Biochemist: How does a binder cover exposed aromatic rings while also satisfying the acidic side chains and backbone groups beside them? That is the problem posed by this site on a DUF3168 domain-containing protein from Gammaproteobacteria.

The target sequence is: MIEENFIRFLSSAFPSVPVYSFFIPEDAPSPAFCIENAGYGVAVARYNNKNVSNRTIKLTVSSKNVSDIYNDLDLRKYIENTNTVGELTVLGMKINTFSDNFVPELKIYERTYNVSVKLTETQTNLGD

The starting 80-residue minibinder is: SPERRELKEAMRALYDAARRAREGEAVSQEEILRLARRLFRAFRRAGSDLAWVFEENLRRNGASDEVVRIYRRAREEVER

Predicted starting complex, target first:
């Protein structure tokens, strides 16, 4: 669904950076991405007889090199300038906000982005 | 959700076992197989199609060919 398609999108845009789901393991390389579905949007409007809704993705960039965090790997450029995410056509994506963290045990810098994905969809089971 | 929480725990357990094996600890094939079976059941219960992502990441973390083969075997068993 959106998680798999977002992983495919990142892997295509940054083929040398691994993309993890749910968490980044202790021995992951630097830099690395991690994604998780942070929530399901409710329909916000109708468009062409379909509901328009948001999905929210938490995207974490992890690296031992702080420059990978502060230069953001051009993520905003790739995320905000496409209407295709893997095999999905979307109305657009936006980075809403981010927060930074340092993991002292591992000496790893993290930046977590809140990414909204606007798409047309029918409400479905919420198994994910 | 409990299904997603179990999936995360199963992923962590197998990543940890693979790391321990790479670092020279004695981790049996039976333990790897048990953890892989747990993980594939967790993928199925959560309705997740990310098993291929996990395999790629296992290799990128330096898991041995043996660990990857056992993971693939468990996938085939559970998907039957």
């Amino acid at each position: 669904m959106i998680e798999e398609n977002f992983i495919r999108f990142l892997s295509s845009a940054f083929p040398s950076v691994p993309v993890y789901s749910f968490f980044i393991p202790e021995d992951a390389p630097s830099p690395a991405f991690c994604i998780e579905n942070a929530g399901y949007g409710v329909a916000v409007a109708r468009y062409n007889n379909k509901n328009v809704s948001n999905r929210t993705i938490k995207l974490t960039v992890s690296s031992k090199n702080v420059s990978d965090i502060y230069n953001d790997l051009d993520l905003r450029k790739y995320i905000e300038n496409t209407n295709t995410v893997g095999e999905l056509t979307v109305l657009g994506m936006k980075i809403n906000t981010f927060s930074d963290n340092f993991v002292p045990e591992l000496k790893i810098y993290e930046r977590t982005y809140n990414v909204s994905v606007k798409l047309t969809e029918t409400q479905t089971n919420l198994g994910d | 959700s409990p299904e997603r929480r179990e999936l995360k725990e199963a992923m962590r357990a197998l990543y940890d076992a693979a790391r321990r094996a790479r670092e020279g600890e004695a981790v049996s094939q039976e333990e790897i197989l048990r953890l892989a079976r747990r993980l594939f059941r967790a993928f199925r219960r959560a309705g997740s199609d990310l098993a291929w992502v996990f395999e790629e990441n296992l290799r990128r973390n330096g898991a041995s060919d043996e660990v990857v083969r056992i993971y693939r075997r468990a996938r085939e068993e559970v998907e039957r």

Structural biologist: Every structure and binding verdict here comes from computation, not experiment. Initially, binder helix 1 lies across target Phe22 and Phe23 and reaches Asp27. Helix 3 and the preceding loop run from target Glu4 and Ile7 toward Tyr20. Each step modifies the baseline, the best design so far, and is compared with it.

Biochemist: What does M11Y/R60L do?

Structural biologist: That variant is predicted to bind much more weakly. Binder Met11, in helix 1, rests against target Phe22 and Phe23, while Arg60, in helix 3, hydrogen-bonds to the target backbone at Pro15 and Ser16. Tyrosine may crowd the rings, and leucine cannot make those bonds, but the variant has no reliable placement to confirm either explanation.

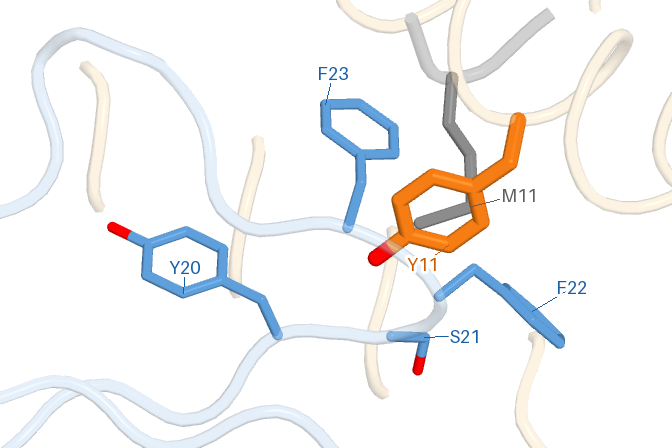
M11Y is shown with the old side chain gray, the new one orange, and target Tyr20, Ser21, Phe22 and Phe23 blue. In every panel, a dashed line is a polar contact in that particular model; some don't hold up in repeat predictions, and the text doesn't count them.

Biochemist: How about F40H/A51G, in helices 2 and 3?

Structural biologist: Predicted binding is stronger, and the pair enters the baseline. Neither position steadily touches the target, before or after. Elsewhere, binder Arg19 gains a salt bridge to target Glu26 and binder Arg60 settles against target Ser16, while target Glu4 loses its packing with binder Asp49 and hydrogen bond with Trp52. Perhaps the helices adjust, but no direct contact explains the gain.

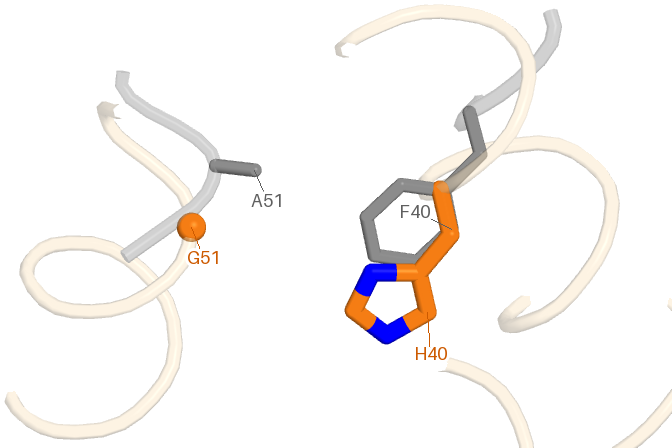
F40H/A51G is shown, with no target residue near enough to draw.

Biochemist: And L7I/R60K?

Structural biologist: It is expected to hurt. Binder position 7, in helix 1, still touches target Phe22. Binder Lys60 keeps contact with target Pro18 but loses arginine's backbone hydrogen bonds. Salt bridges from binder Arg4 and Arg19 to target Glu3 and Glu26 also disappear, and these losses may outweigh new contacts from binder Leu50 and Trp52.

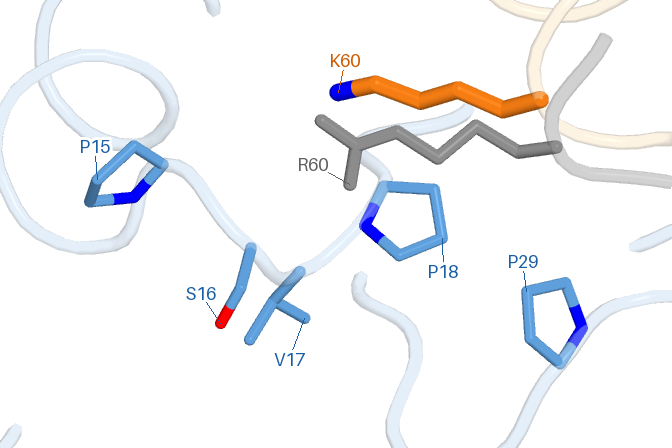
R60K appears beside target Pro15, Ser16 and Pro18.

Biochemist: What follows from R12Y/R19P, both in helix 1?

Structural biologist: This is expected to be a far weaker binder. In the baseline, binder Arg12 leans on target Phe23 and binder Arg19 pairs with target Glu26. The variant's position is uncertain, but proline removes that charge and lacks the backbone hydrogen that a helix uses, so distortion is plausible.

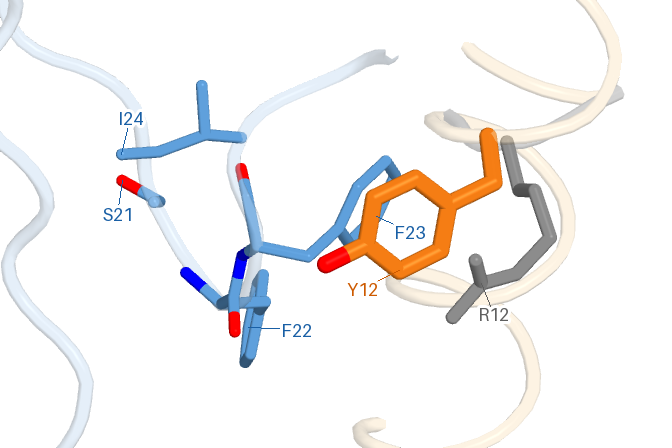
R12Y is overlaid on the earlier design's pose, near target Phe22 and Phe23.

Biochemist: What about D49G/N57R, in the loop and helix 3?

Structural biologist: The pair is predicted to impair binding severely, leaving no dependable arrangement. Glycine removes a negative charge near target Glu4 but may loosen the loop. Binder Asn57 hydrogen-bonds to the backbone of target Val19 and touches Tyr20, a close fit for which arginine may be too long.

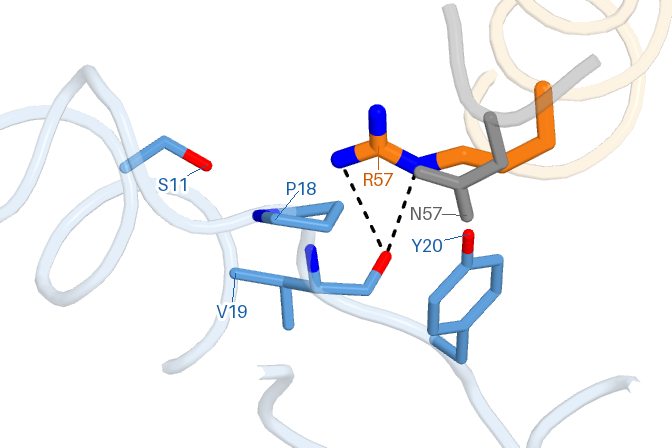
N57R is drawn with target Pro18, Val19 and Tyr20.

Biochemist: How does R12L/Y15N/D49K fare?

Structural biologist: Predicted binding is much weaker, and the new contacts cannot be assigned. Binder Tyr15, in helix 1, nestles among target Tyr20, Phe23 and Pro25. Small, polar asparagine probably cannot replace that broad ring, although the other substitutions may share the blame.

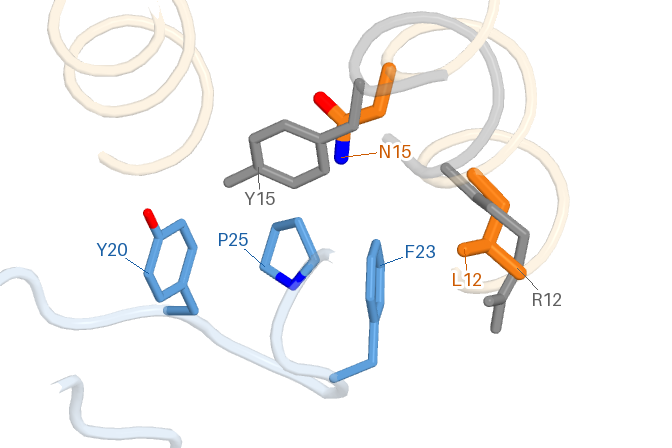
R12L/Y15N is shown against target Tyr20, Phe23 and Pro25.

Biochemist: Suppose the step is R12N/N57V/N61W.

Structural biologist: It is expected to hurt greatly. Binder Asn61, in helix 3, hydrogen-bonds to target Tyr20 and Asp27. Tryptophan may be too bulky there, valine cannot supply binder Asn57's hydrogen bond, and binder Asn12 would offer target Phe23 less surface. These are inferences, since no convincing complex emerges.

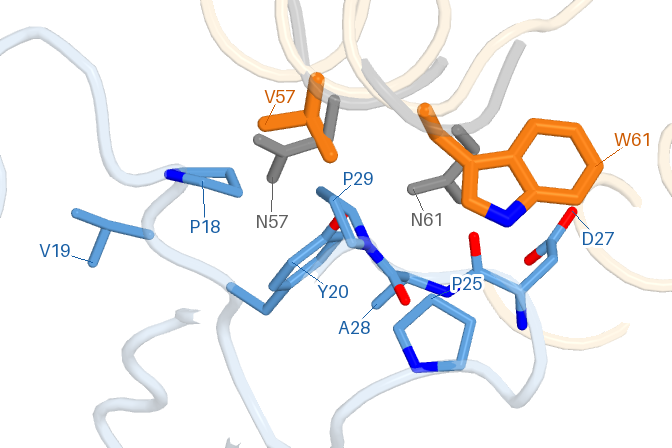
N57V/N61W is superimposed on the earlier pose, beside target Val19, Tyr20 and Asp27.

Biochemist: What happens with Y15R/W52F?

Structural biologist: The design is predicted to bind far more weakly, with no settled orientation. Binder Trp52, in helix 3, only grazes target Arg8 in this baseline. Trading binder Tyr15's ring for a flexible, charged chain among the target's rings seems the likelier cause, but the two effects are not separated.

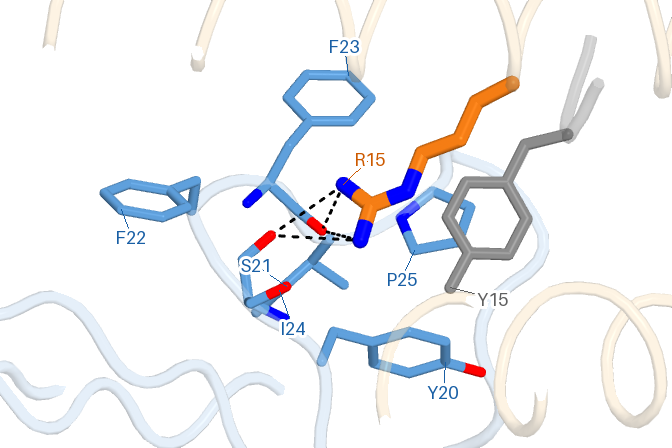
Y15R appears with target Tyr20, Phe23 and Pro25.

Biochemist: And R19L/N57S?

Structural biologist: A much weaker binder is expected, and its contacts are unresolved. Leucine cannot keep the salt bridge to target Glu26. Serine can hydrogen-bond, but it may be too short to reach the backbone of target Val19 as asparagine does.

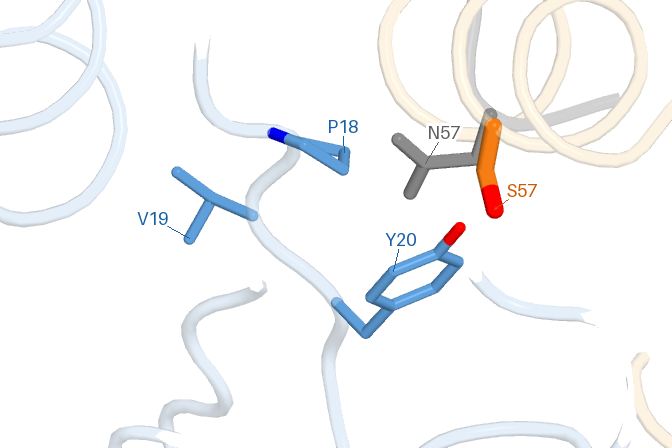
N57S is laid over the earlier pose, near target Pro18, Val19 and Tyr20.

Biochemist: Where does L50V/N57L lead?

Structural biologist: To far weaker predicted binding, without a trustworthy complex. Binder Leu50, in the loop, touches target Glu4 and Ile7, and valine has less reach. Leucine at binder position 57 roughly matches asparagine's size but could leave the target backbone without a polar partner.

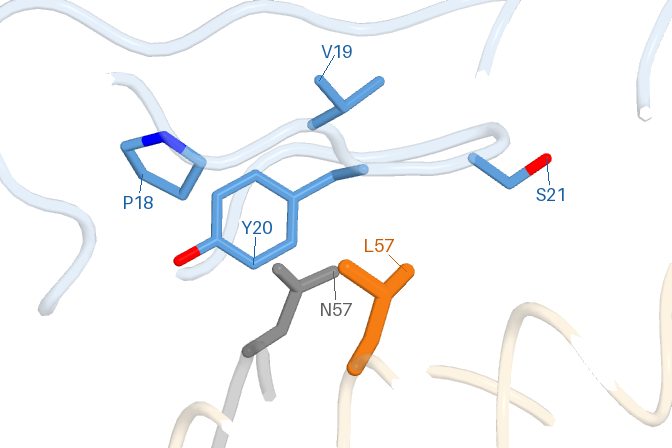
N57L is shown beside target Val19, Tyr20 and Ser21.

Biochemist: What about R22K/F43M/A46L?

Structural biologist: This variant is predicted to bind more tightly and becomes the baseline. Binder Lys22, in helix 1, retains the salt bridge to target Asp27, though not arginine's packing against it. Binder positions 43 and 46, in helix 2, make no persistent target contact in either form. They might alter the binder's own packing, but the contacts leave the improvement unexplained.

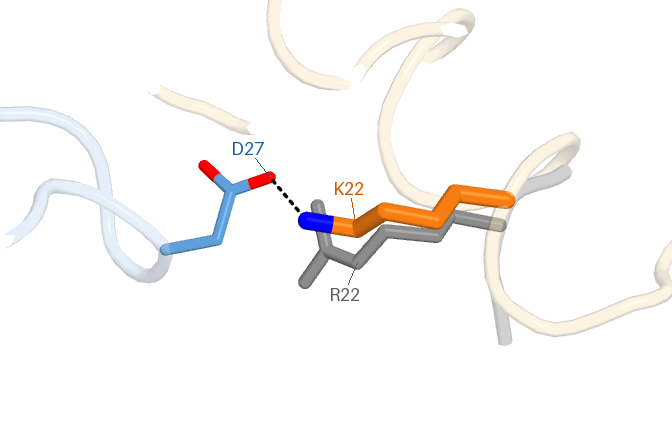
R22K is drawn with target Asp27.

Biochemist: How does M11I/N61E compare?

Structural biologist: It is predicted to impair binding sharply, and the binder cannot be placed with confidence. Glutamate would put a negative charge near target Asp27, where binder Asn61 offers a neutral amide bonded to target Tyr20. Isoleucine, branched near the backbone, may also fit target Phe22 and Phe23 less well than flexible methionine.

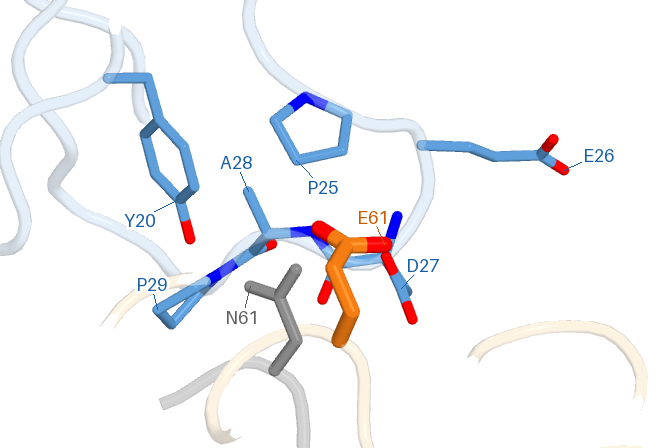
N61E is overlaid on the earlier pose, with target Tyr20, Glu26 and Asp27.

Biochemist: And R12D/Y15S/N57Y?

Structural biologist: Predicted binding is much weaker, with no clear docking geometry. Shortening binder residues 12 and 15 probably uncovers target Phe23, while tyrosine may not fit where binder Asn57 meets target Val19. Any of these could contribute.

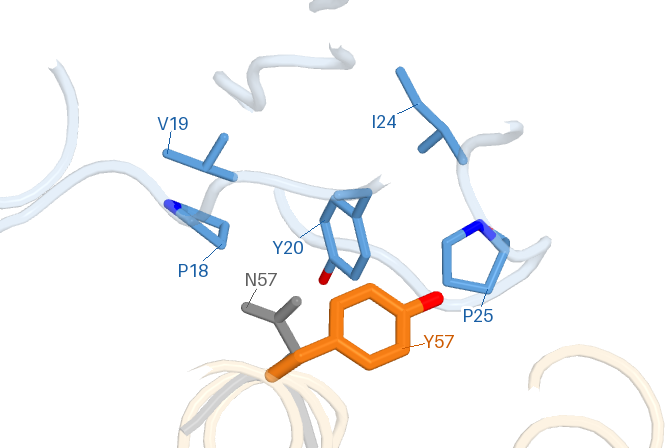
N57Y is superimposed on the earlier pose, near target Val19, Tyr20 and Pro25.

Biochemist: What is the effect of K8R/K22R/W52F?

Structural biologist: Together they are expected to hurt badly. Binder Lys8, in helix 1, lies against target Phe22 and Phe23, and binder Trp52 now rests on target Arg8. The variant's contacts are uncertain. Earlier baselines accommodate binder Arg22 beside target Asp27, so suspicion falls more on the broader charged group at position 8 or the smaller ring at 52.

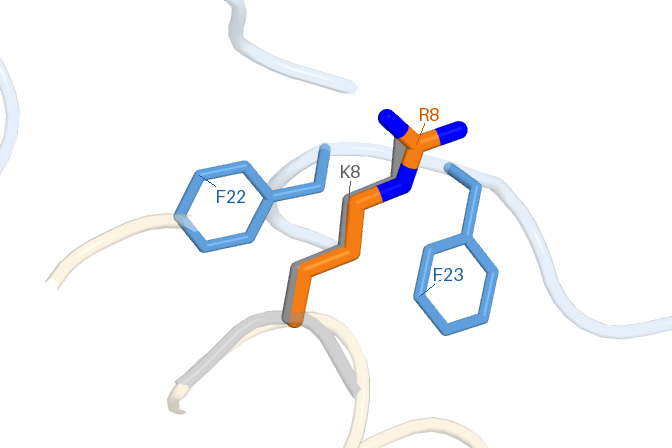
K8R is laid onto the earlier pose, beside target Phe22 and Phe23.

Biochemist: What does D49P/R60N do?

Structural biologist: It is predicted to improve binding, so both substitutions join the baseline. Binder Asp49, which by now has a salt bridge and backbone hydrogen bond with target Arg8, gives way to a proline touching target Met1 and Glu4. Binder Asn60 stays against target Pro18 without arginine's backbone bonds.

Meanwhile, binder Lys8 leaves target Phe23 and pairs with Glu36, binder Trp52 hydrogen-bonds to target Glu4, and binder Arg4 loses salt bridges to target Glu3 and Asp128. Proline may stiffen the loop in a useful shape, but neither substitution can be credited alone.

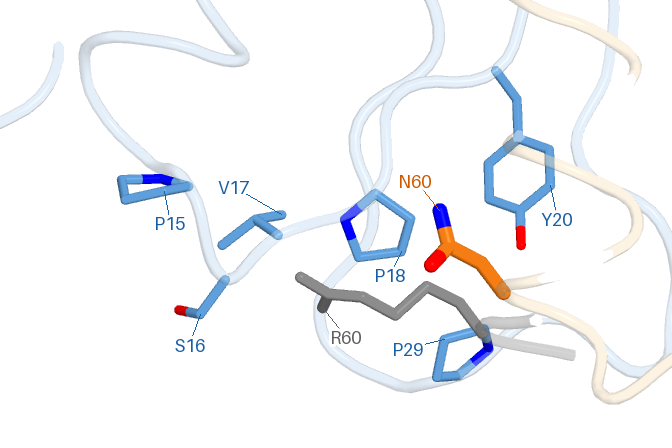
R60N appears with target Pro15, Ser16 and Pro18.

Biochemist: How about R4H/M11V, in helix 1?

Structural biologist: That design is expected to be a far weaker binder, with no reliable placement. Binder Arg4 now touches target Phe22 and pairs with Glu36, which shorter, mostly neutral histidine would struggle to do. Valine may also fall short of the target phenylalanines that methionine reaches.

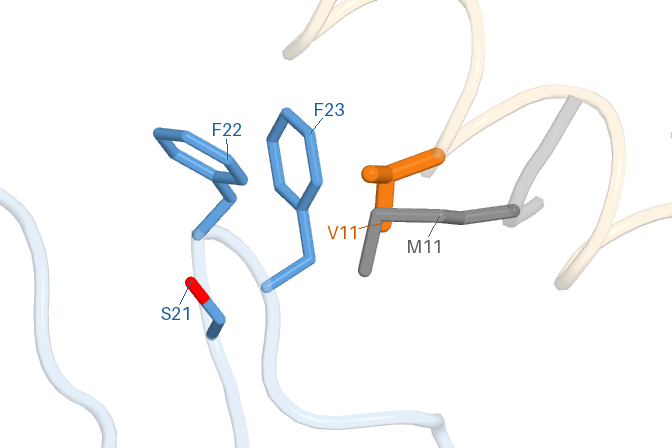
M11V is shown with target Ser21, Phe22 and Phe23.

Biochemist: And R19H/K22Y?

Structural biologist: It is predicted to bind much more weakly. Binder Arg19 and Lys22 form salt bridges with target Glu26 and Asp27, respectively. The new contacts are unresolved, but losing both positive charges beside this acidic loop is a plausible cause.

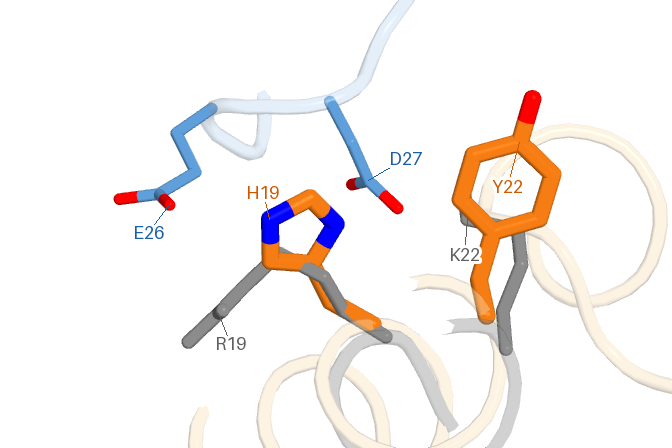
R19H/K22Y is overlaid on the earlier pose, next to target Glu26 and Asp27.

Biochemist: Which design comes out best overall?

Structural biologist: The one carrying R22K/F40H/F43M/A46L/D49P/A51G/R60N. It is predicted to bind much more tightly than the starting design, with a confidently modelled interface.

Its sequence is: SPERRELKEAMRALYDAARRAKEGEAVSQEEILRLARRLHRAMRRLGSPLGWVFEENLRNNGASDEVVRIYRRAREEVER

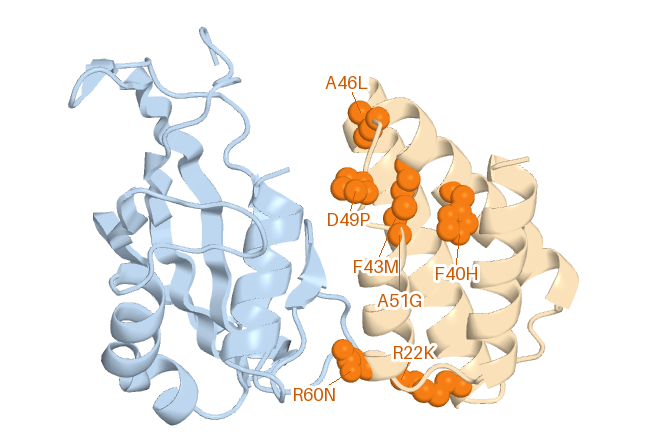
The final complex shows the target in pale blue and the binder in pale orange, with side chains changed from the start as orange spheres.

Biochemist: So what does this target want from a binder?

Structural biologist: The predictions favor nonpolar cover for target Phe22 and Phe23: flexible Met11, aromatic Tyr15, Leu7, and the long stems of Arg4, Lys8 and Arg12 on the binder. They also favor positive charges around that patch, with binder positions 4 and 8 facing target Glu36, and 19 and 22 facing target Glu26 and Asp27.

Beside target Tyr20, they favor compact, neutral amides at binder positions 57 and 61, although Asn57's backbone hydrogen bond is absent from the final model. Binder Pro49, Leu50, Trp52 and Val53 provide largely nonpolar cover around the target's first helix, and position 60 can do without arginine.

Because the substitutions come in groups, individual preferences remain inferences. Still, the predictions argue against proline in the middle of helix 1, replacing binder Met11, Tyr15, Trp52 or Asn57, and adding negative charge or removing positive charge beside the target's acidic loop.